Substitutions in an antibody Fv against an ArsR family regulator

The target was an ArsR family transcriptional regulator from the TACK group of archaea, possibly a single domain of the protein. The site lay mainly on a helical surface where charged side chains sat beside a hydrophobic patch, with loops at its edge.

Target sequence: MGFLAQWMPVPLEEIIVDLLRRRGGVVKDRELLTMLKAMLGDVSQRELIKALLKLELHDVVRVSNIKKNLRSVTLVKQEGG

Starting Fv: VH: QVQLQESGPGLVEPSGTLSLTCAVSGGSISSINWWTWVRQTPGTGLEWIGEIQRSGITFYNPSLKSRVTISVDKSKNQFSLKLSSVIAADTAAYYCARFLLLLQGFDYWGQGTLVTVSS VL: DIQMTQSPSSLSASVGDRVSITCRASQNINSYLNWYQQKPGKAPKLLINAANNLQSGVPSRVSGSGSGTDFTLTISSLQSEDFATYYCQQSLRLPLTFGQGTKVEIK

Folding the sequences together gives this model.
């Protein structure tokens, strides 16, 4: 059980974006799921796909199929200035 | 209230290994964030060394990657830094800090400990 | 690596003065920019995250602005507790990098 300061929820989408940034902007979904399970415990493929769909809908990531049941997740870099 | 405190030898011989521990109190090392080492010199300023997450996932500054190991001990609520093959340029104040995802920033820092590489 | 360059390196000011410190990133970091205050013998203290979000307990005379590559920390009416060194830091990409610091000294 966490202490009170650790009780604030961090949405799965925020954790995914953080990991993408730390991995240089591109990660395979299988590897991403492995990292998420290590960090959070019981995270399912279904939960990951749902979060990725939300992120893609908001133009935060791009999901590309590599082959059956393997996807590449790319952080979409915003154009500045 | 989370508090961080560095400990370890303040003097290290050239080519030896710098070894520090950060004790976390008022919070859990198992919380979801990045437990980080940062060092500071008057000449080079603040330099991010690397970070570790409760699961053992680590990321290191490429400039130090070959010499650096960060580890976590959940049972002691601590994380540690080892920097091998030290040289005079590794003399610095060493801080541990917590990088909180929601703030995307370092919200708690230890007081820092000076480590001198003497020759 | 994303290089962070602050200016000026130091400045002298009196209580009540308005001071501004700039920070330039070598590439676009959107708003992933933090400001820290550090007093002698102490660790840095987070003042501002995400370019302009003031942390709890930081007085409203402190503000941040900018996005992309150019950022500014402003103290609108300097108080005695504001004499310190200020650092910017980008949080977009690893390695996380800091500006070289700006020392604000009493005139």
């Amino acid at each position: 059980m966490g202490f009170l300061a650790q009780w604030m929820p961090v949405p799965l989408e925020e954790i995914i974006v953080d990991l993408l940034r730390r991995r240089g902007g591109v990660v395979k979904d299988r590897e991403l799921l492995t990292m998420l399970k290590a960090m959070l415990g019981d995270v399912s493929q279904r939960e990951l796909i749902k979060a990725l769909l939300k992120l893609e809908l908001h133009d935060v990531v791009r999901v590309s199929n590599i082959k059956k049941n393997l996807r590449s997740v790319t952080l979409v870099k915003q154009e500045g200035g | 209230q989370v508090q961080l405190q560095e400990s370890g030898p303040g003097l290290v011989e050239p080519s030896g290994t710098l070894s520090l521990t950060c004790a976390v109190s008022g919070g859990s090392i198992s919380s979801i964030n990045w437990w980080t080492w940062v060092r500071q010199t008057p000449g080079t300023g603040l330099e991010w060394i690397g970070e570790i997450q409760r699961s053992g996932i680590t990321f290191y500054n490429p400039s130090l990657k070959s010499r650096v190991t960060i580890s976590v001990d959940k049972s002691k609520n601590q994380f540690s830094l080892k920097l091998s093959s030290v040289i005079a340029a590794d003399t610095a104040a060493y801080y541990c800090a917590r990088f909180l995802l929601l703030l995307q920033g370092f919200d708690y820092w230890g007081q820092g400990t000076l480590v001198t590489v003497s020759s | 690596d994303i290089q962070m360059t602050q200016s000026p390196s130091s400045l002298s000011a009196s209580v009540g003065d308005r001071v501004s410190i700039t920070c330039r990133a070598s590439q676009n970091i959107n708003s992933y920019l933090n400001w820290y205050q550090q007093k002698p013998g102490k660790a840095p203290k987070l003042l501002i995250n995400a370019a302009n979000n003031l942390q709890s307990g930081v007085p409203s005379r402190v503000s941040g602005s900018g996005s992309g590559t150019d950022f500014t920390l402003t103290i609108s009416s300097l108080q005695s507790e504001d004499f310190a060194t200020y650092y910017c830091q980008q949080s977009l990409r690893l390695p996380l990098t800091f500006g070289q610091g700006t020392k604000v000294e009493i005139k």

All structures and changes in binding described here were predicted by computation, and none was measured. Numbering runs sequentially along each chain. Antibody residues are marked heavy or light, and unmarked residues belong to the target.

In the starting model, heavy Trp34 hydrogen-bonded to Asp18, heavy Glu51 formed a salt bridge with Arg22, and heavy Gln104 and light Tyr32 hydrogen-bonded to Arg21. CDR-H2 covered Met35, Ala38 and Met39. Each mutant was made from, and compared with, the best design so far, called the parent sequence.

The first mutant, light L92V + L94Q, replaced two CDR-L3 leucines that respectively grazed Arg21 and rested on Arg22. Following these substitutions, the Fv was predicted to bind far more weakly. No reliable pose emerged, so lost hydrophobic packing was only a possible cause.

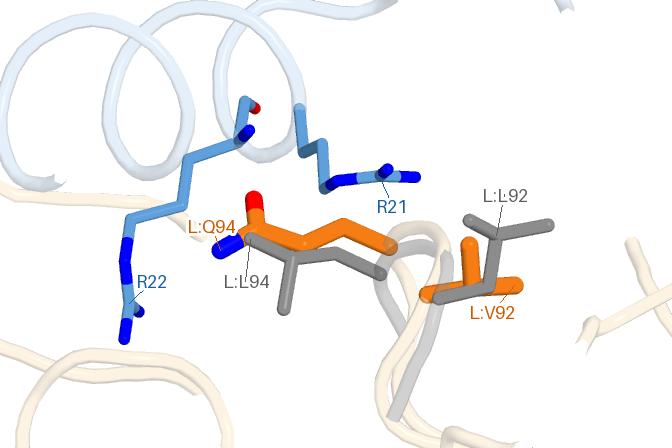
Light L92V + L94Q near target Arg21 and Arg22, with old side chains gray, new ones orange and target residues blue. Throughout, dashed lines are the polar contacts of just the one model drawn; the description keeps to bonds found in a majority of the models.

Heavy S31D put a carboxylate in CDR-H1, where the serine had no stable target contact. Our model estimated that it diminished binding. The pose shifted, with heavy Leu101 leaving Asp18 for Val10 and its neighbours reaching Glu14 and Arg21, which suggested an indirect effect.

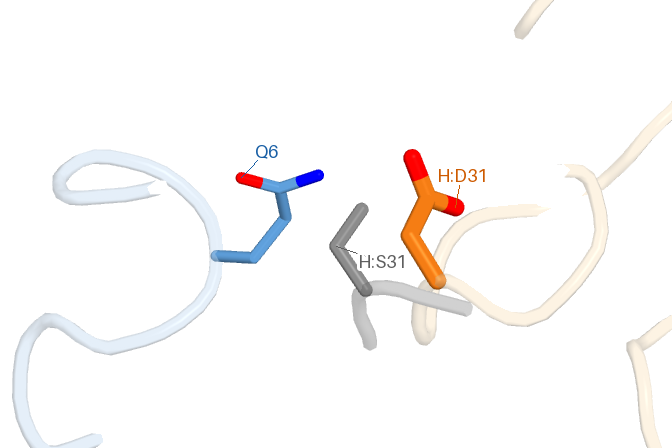
Heavy S31D with target Gln6.

Heavy Q104M + light L94P replaced the glutamine bonded to Arg21 and the leucine lying against Arg22. This pair was predicted to underperform the parent sequence. The proline still met Arg22, but the methionine only brushed Asp18 and Arg21, making the lost hydrogen bond a plausible cause.

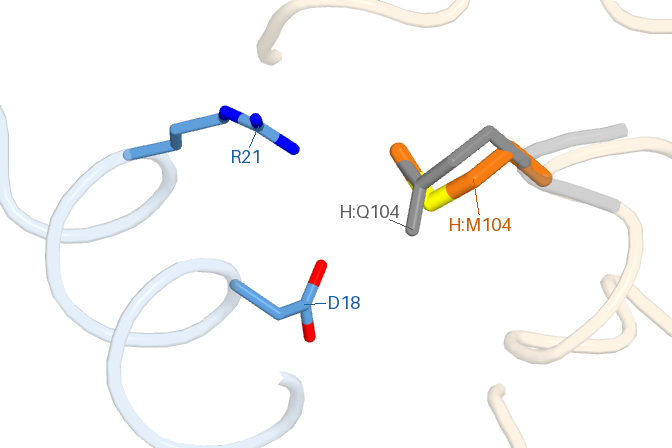
Heavy Q104M with target Asp18 and Arg21.

Heavy I57F enlarged a CDR-H2 residue that sat on Met35 and Met39. With this substitution, modelled binding was about as strong as before. The ring kept Met35 and exchanged Met39 for Ala38, apparently an even trade.

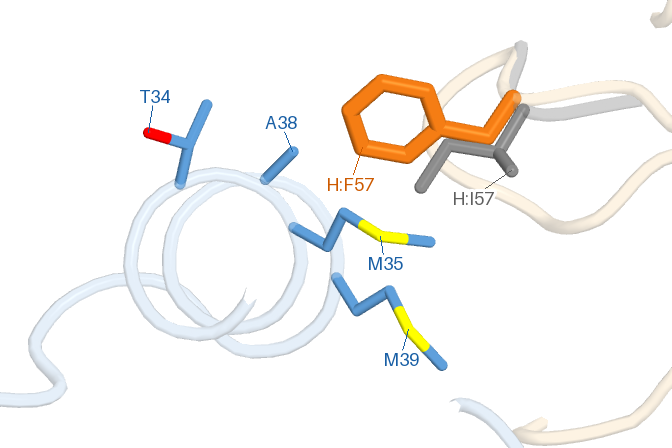
Heavy I57F with target Thr34, Met35, Ala38 and Met39.

In heavy S28H + heavy W34N + light L92Q, the serine had lacked a steady partner, the tryptophan had engaged Asp18, Leu19 and Arg22, and the leucine had grazed Arg21. The model estimated a large loss of binding. In a shifted pose, the asparagine kept the Asp18 hydrogen bond but none of the indole's packing, hinting that this bond alone was insufficient.

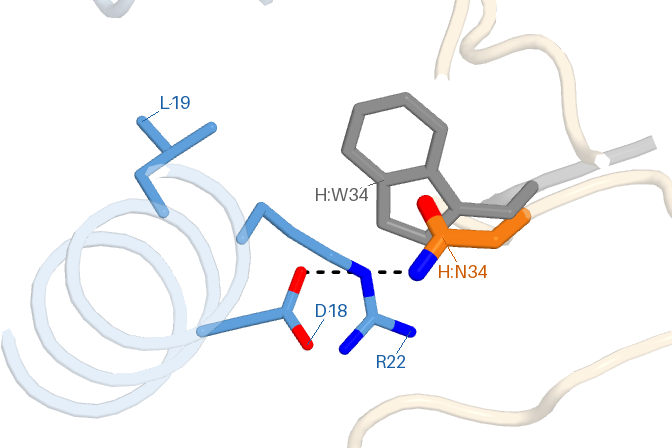
Heavy W34N with target Asp18, Leu19 and Arg22.

Heavy S28D + F99Y changed the same serine and a CDR-H3 phenylalanine at the edge of Arg22. The pair was predicted to fall far short of the parent sequence. The pose moved, but neither new side chain gained a contact, leaving the loss unexplained.

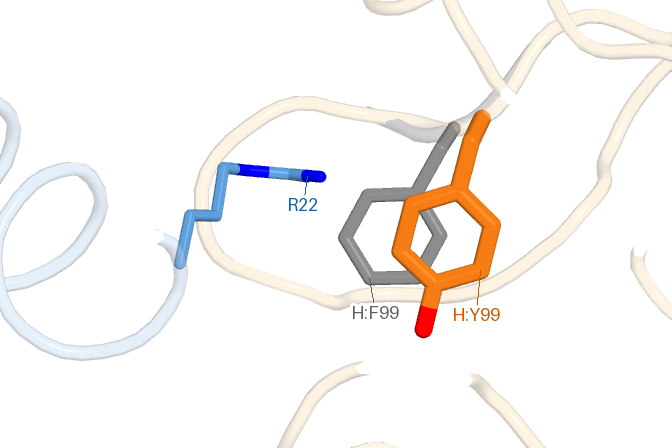
Heavy F99Y with target Arg22.

Heavy W34Y + heavy F99W + light Y32D altered two aromatics near Arg22 and the CDR-L1 tyrosine that lay against Arg21. After these substitutions, the Fv was expected to bind much more weakly. The new tyrosine hydrogen-bonded to Asp18 and Arg22 but missed Leu19, the new tryptophan made only glancing contacts, and the aspartate paired with Arg21. Polar gains apparently did not repay the lost packing.

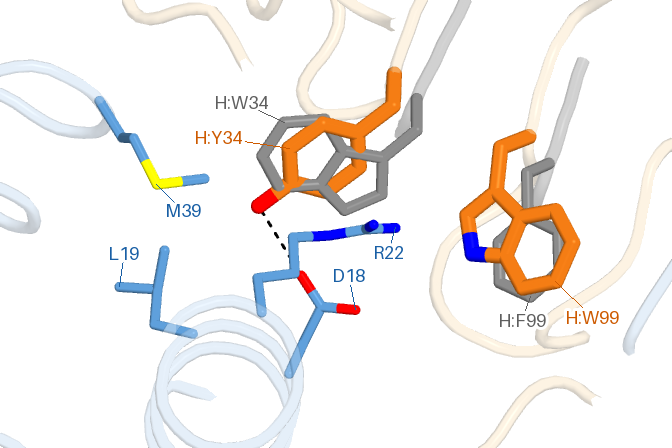
Heavy W34Y + F99W with target Asp18, Leu19, Arg22 and Met39.

Light R93F replaced a CDR-L3 arginine that skimmed Arg21, Gly24, Gly25 and Leu75. Our model estimated that it boosted binding, and it was carried forward. The ring settled against Arg21, probably supplying nonpolar surface while removing a positive charge from beside another.

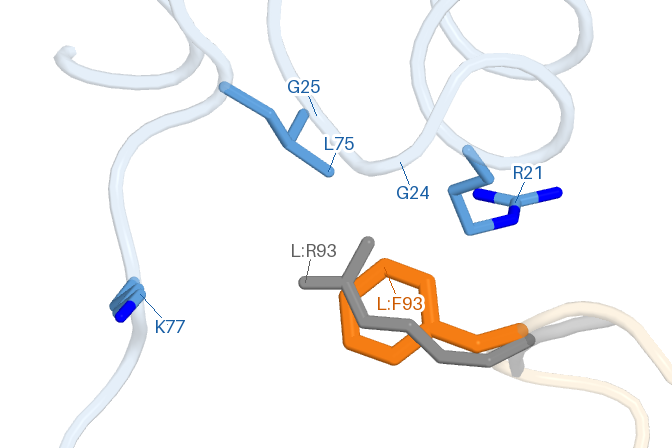
Light R93F with target Arg21, Gly24, Gly25, Leu75 and Lys77.

Heavy I32M + W34E changed the CDR-H1 isoleucine on Leu40 and the tryptophan bonded to Asp18. Against the new parent sequence, this mutant fared far worse in the prediction. It could not be placed with confidence, though swapping an indole for a carboxylate near Asp18 plausibly cost packing and added repulsion.

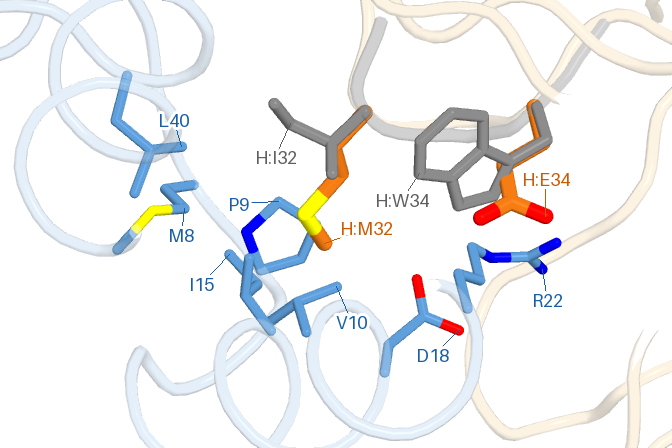
Heavy I32M + W34E laid onto the parent's pose, with target residues including Asp18, Arg22 and Leu40.

Heavy I32L + Q53F + F106L changed the isoleucine on Leu40, a CDR-H2 glutamine on Met39 and a CDR-H3 phenylalanine with no lasting contact. With these substitutions, computed binding stayed about the same. Heavy Leu32 lay on Val10 and Ile15, heavy Phe53 kept Met39, and heavy Gln104 gained a hydrogen bond to Asp18. Gains and costs may have cancelled.

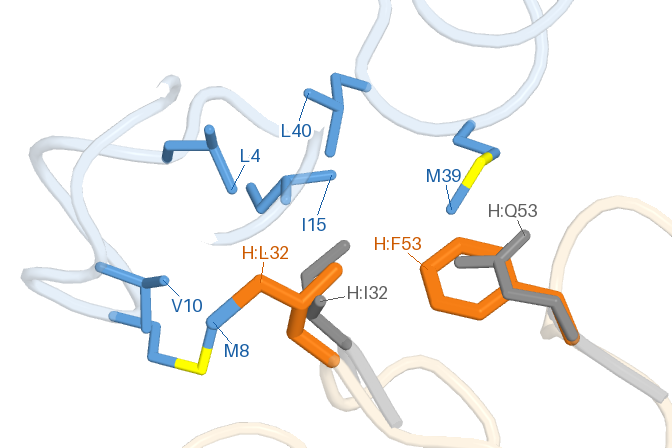
Heavy I32L + Q53F with target residues including Val10, Ile15, Met39 and Leu40.

Heavy I32L + Q53H + L101I again changed the residues on Leu40 and Met39, now with a CDR-H3 leucine touching Ile15 and Asp18. The model estimated stronger binding, and all three entered the parent sequence. The new side chains met Val10, Met39 and Asp18, respectively. Heavy Trp34 reached Met39, heavy Phe99 closed on Arg22 and heavy Gln104 bonded to Asp18, although heavy Arg54 lost its hydrogen bond to the Met39 backbone. The centre of the interface may have fitted better, but no single substitution could be credited.

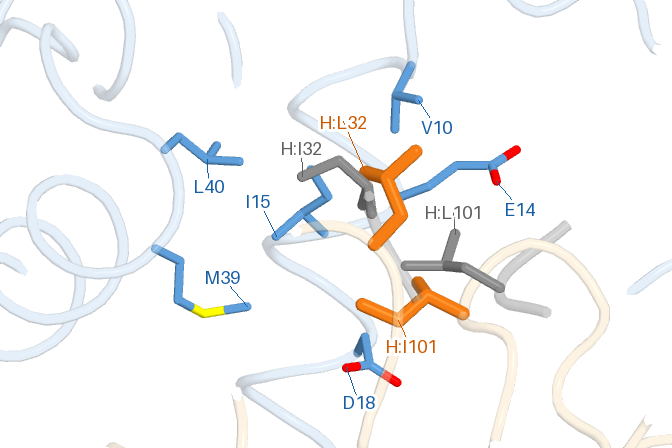
Heavy I32L + L101I with target residues including Val10, Ile15, Asp18 and Leu40.

Heavy I57Y replaced the isoleucine on Met35 and Met39. It was predicted to underperform the parent sequence. Like phenylalanine earlier, tyrosine touched Met35 and Ala38, but heavy Trp34 lost Leu19 and heavy Ser55 lost Ala38. The hydroxyl may have suited this nonpolar patch poorly, though the two rings were tried in different parents.

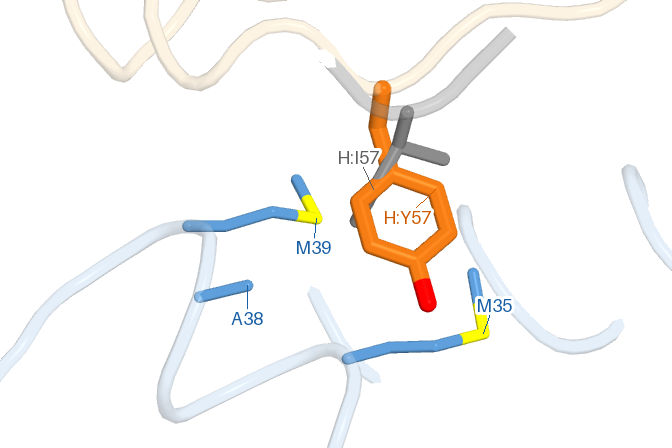
Heavy I57Y with target Met35, Ala38 and Met39.

Heavy F99E + I101H replaced the CDR-H3 residues resting on Arg22 and Asp18. Following these substitutions, predicted binding was far weaker. The glutamate formed a salt bridge with Arg22 but sat near the like charge of Asp18, and the histidine only grazed Val10. Heavy Trp34 and heavy Gln104 lost their hydrogen bonds to the target, which probably outweighed the new ion pair.

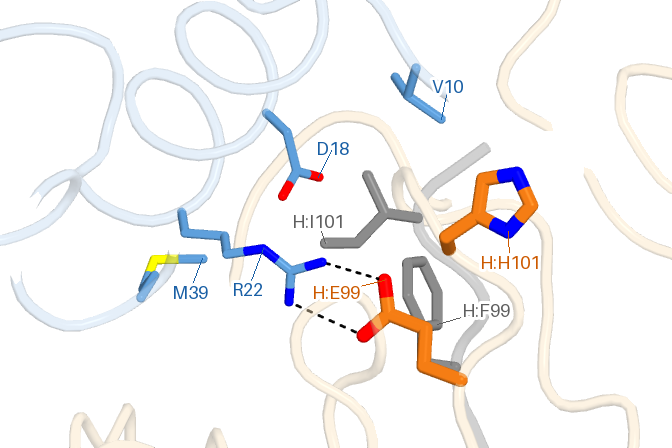
Heavy F99E + I101H with target Val10, Asp18, Arg22 and Met39.

In heavy S31V + light N30S + light N52S, the serine had brushed Met39, the first asparagine had bonded to the Gln78 backbone, and the second had no steady partner. Our model estimated essentially no change in binding. The valine picked up Leu40 while light Ser30 lost the hydrogen bond, perhaps in compensation.

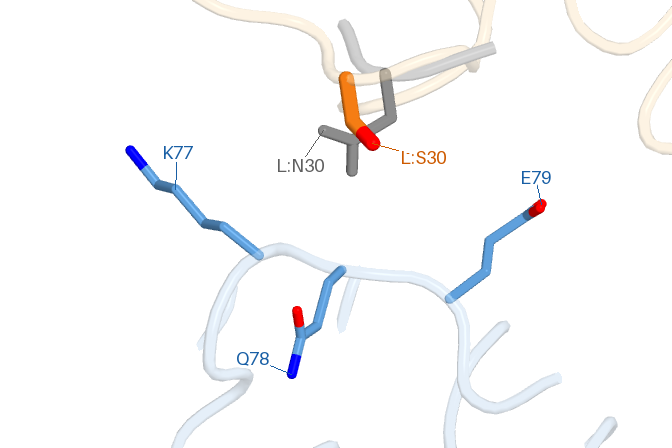
Light N30S with target Lys77, Gln78 and Glu79.

Heavy L32G + F99D replaced the side chains lying on Val10 and Arg22. This set was predicted to trail the parent sequence by a wide margin. The glycine held no contact, and although the aspartate paired with Arg22, heavy Gln104 again lost its bonds to Asp18 and Arg21. As with glutamate, an acid here seemed to disturb the neighbouring polar network.

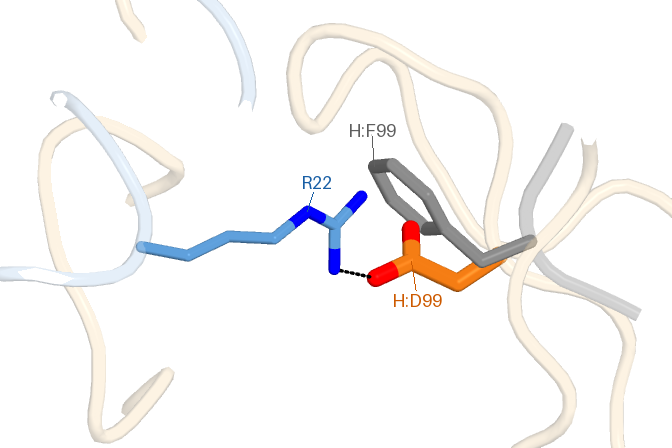
Heavy F99D with target Arg22.

Heavy I29M + L100A changed residues in CDR-H1 and CDR-H3, neither in steady contact with the target. With these substitutions, the Fv was predicted to bind more strongly, and both were kept. The new residues made no stable contact either, so an effect on loop conformation was only a guess.

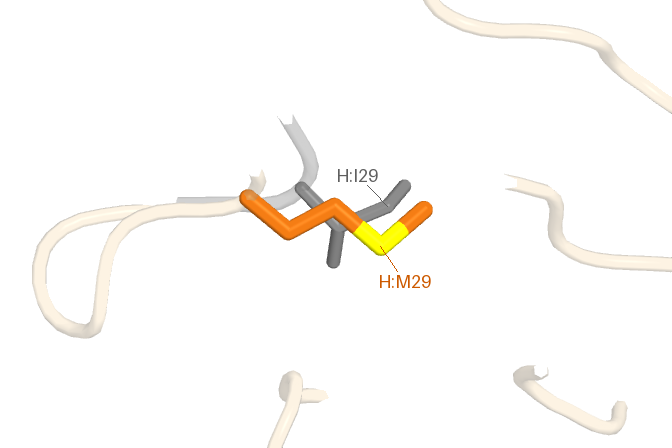
Heavy I29M, with no target residue close enough to draw.

Heavy I57V + light L92M replaced the isoleucine on Met35 and Met39 and a leucine now seated against Arg21. The model estimated that binding was about unchanged, and the parent sequence stayed. The valine retained only Met39, the methionine skimmed Arg21, Leu75 and Lys77, and heavy Trp34 lost Leu19. Both positions seemed to tolerate some hydrophobic variation.

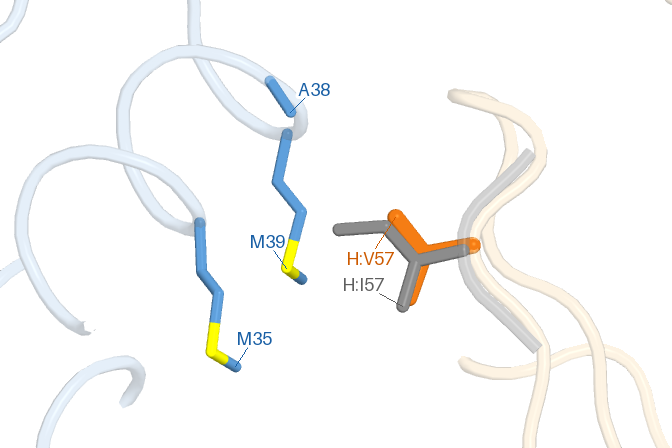
Heavy I57V with target Met35, Ala38 and Met39.

Heavy F59E + light S31Y + light Y32I changed a CDR-H2 ring lying across Arg22 and Arg23, a CDR-L1 serine without a steady contact, and the tyrosine on Arg21. The set was predicted to underperform the parent sequence. The glutamate paired with Arg23, the new tyrosine grazed Met1 and Gly81, and the isoleucine kept Arg21. Heavy Trp34 lost Leu19 and Met39, so a salt bridge may again have been poor payment for packing.

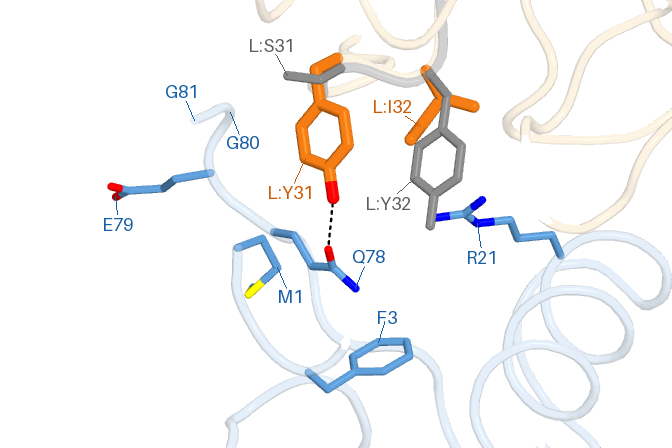
Light S31Y + Y32I with target residues including Met1, Arg21, Gln78 and Gly81.

The best design carried heavy I29M + I32L + Q53H + L100A + L101I and light R93F. It was predicted to bind far better than the starting Fv, with a confidently modelled interface.

Final Fv: VH: QVQLQESGPGLVEPSGTLSLTCAVSGGSMSSLNWWTWVRQTPGTGLEWIGEIHRSGITFYNPSLKSRVTISVDKSKNQFSLKLSSVIAADTAAYYCARFAILLQGFDYWGQGTLVTVSS VL: DIQMTQSPSSLSASVGDRVSITCRASQNINSYLNWYQQKPGKAPKLLINAANNLQSGVPSRVSGSGSGTDFTLTISSLQSEDFATYYCQQSLFLPLTFGQGTKVEIK

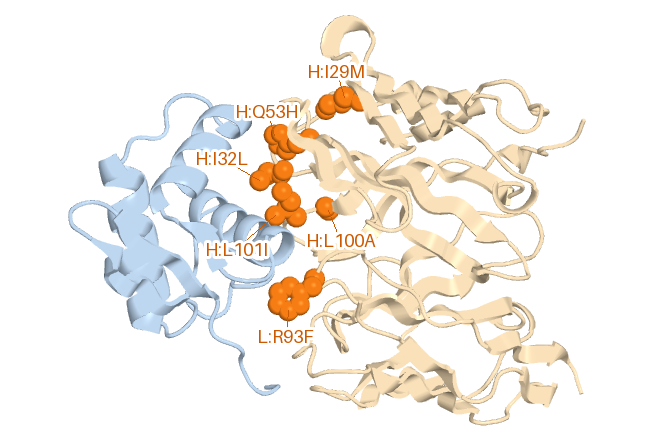
The final complex, with the target pale blue, the Fv pale orange and side chains that differ from the start as orange spheres.

Overall, the predictions favored surrounding the target's Asp18, Arg21 and Arg22 with aromatic and aliphatic side chains, secured by a few polar bonds. Heavy Trp34 and heavy Gln104 supplied hydrogen bonds, and heavy Glu51 the salt bridge. Heavy Phe59, heavy Phe99 and light Leu94 flanked Arg22, while light Tyr32, light Leu92 and light Phe93 enclosed Arg21, the phenylalanine being the only gain traced to one substitution. The favored design also had leucine at heavy 32 near Ile15, isoleucine at heavy 101 on Asp18, and histidine at heavy 53 on Met39, beside heavy 57, which accepted several nonpolar residues but did worse with tyrosine.

The predictions disfavored aspartate at heavy 31 and every mutant that replaced heavy Trp34, heavy Phe99 or heavy Gln104, although those three were never changed alone. Despite the target's arginines, mutants that traded an aromatic ring for an acid were consistently predicted to bind more weakly, even when a salt bridge formed.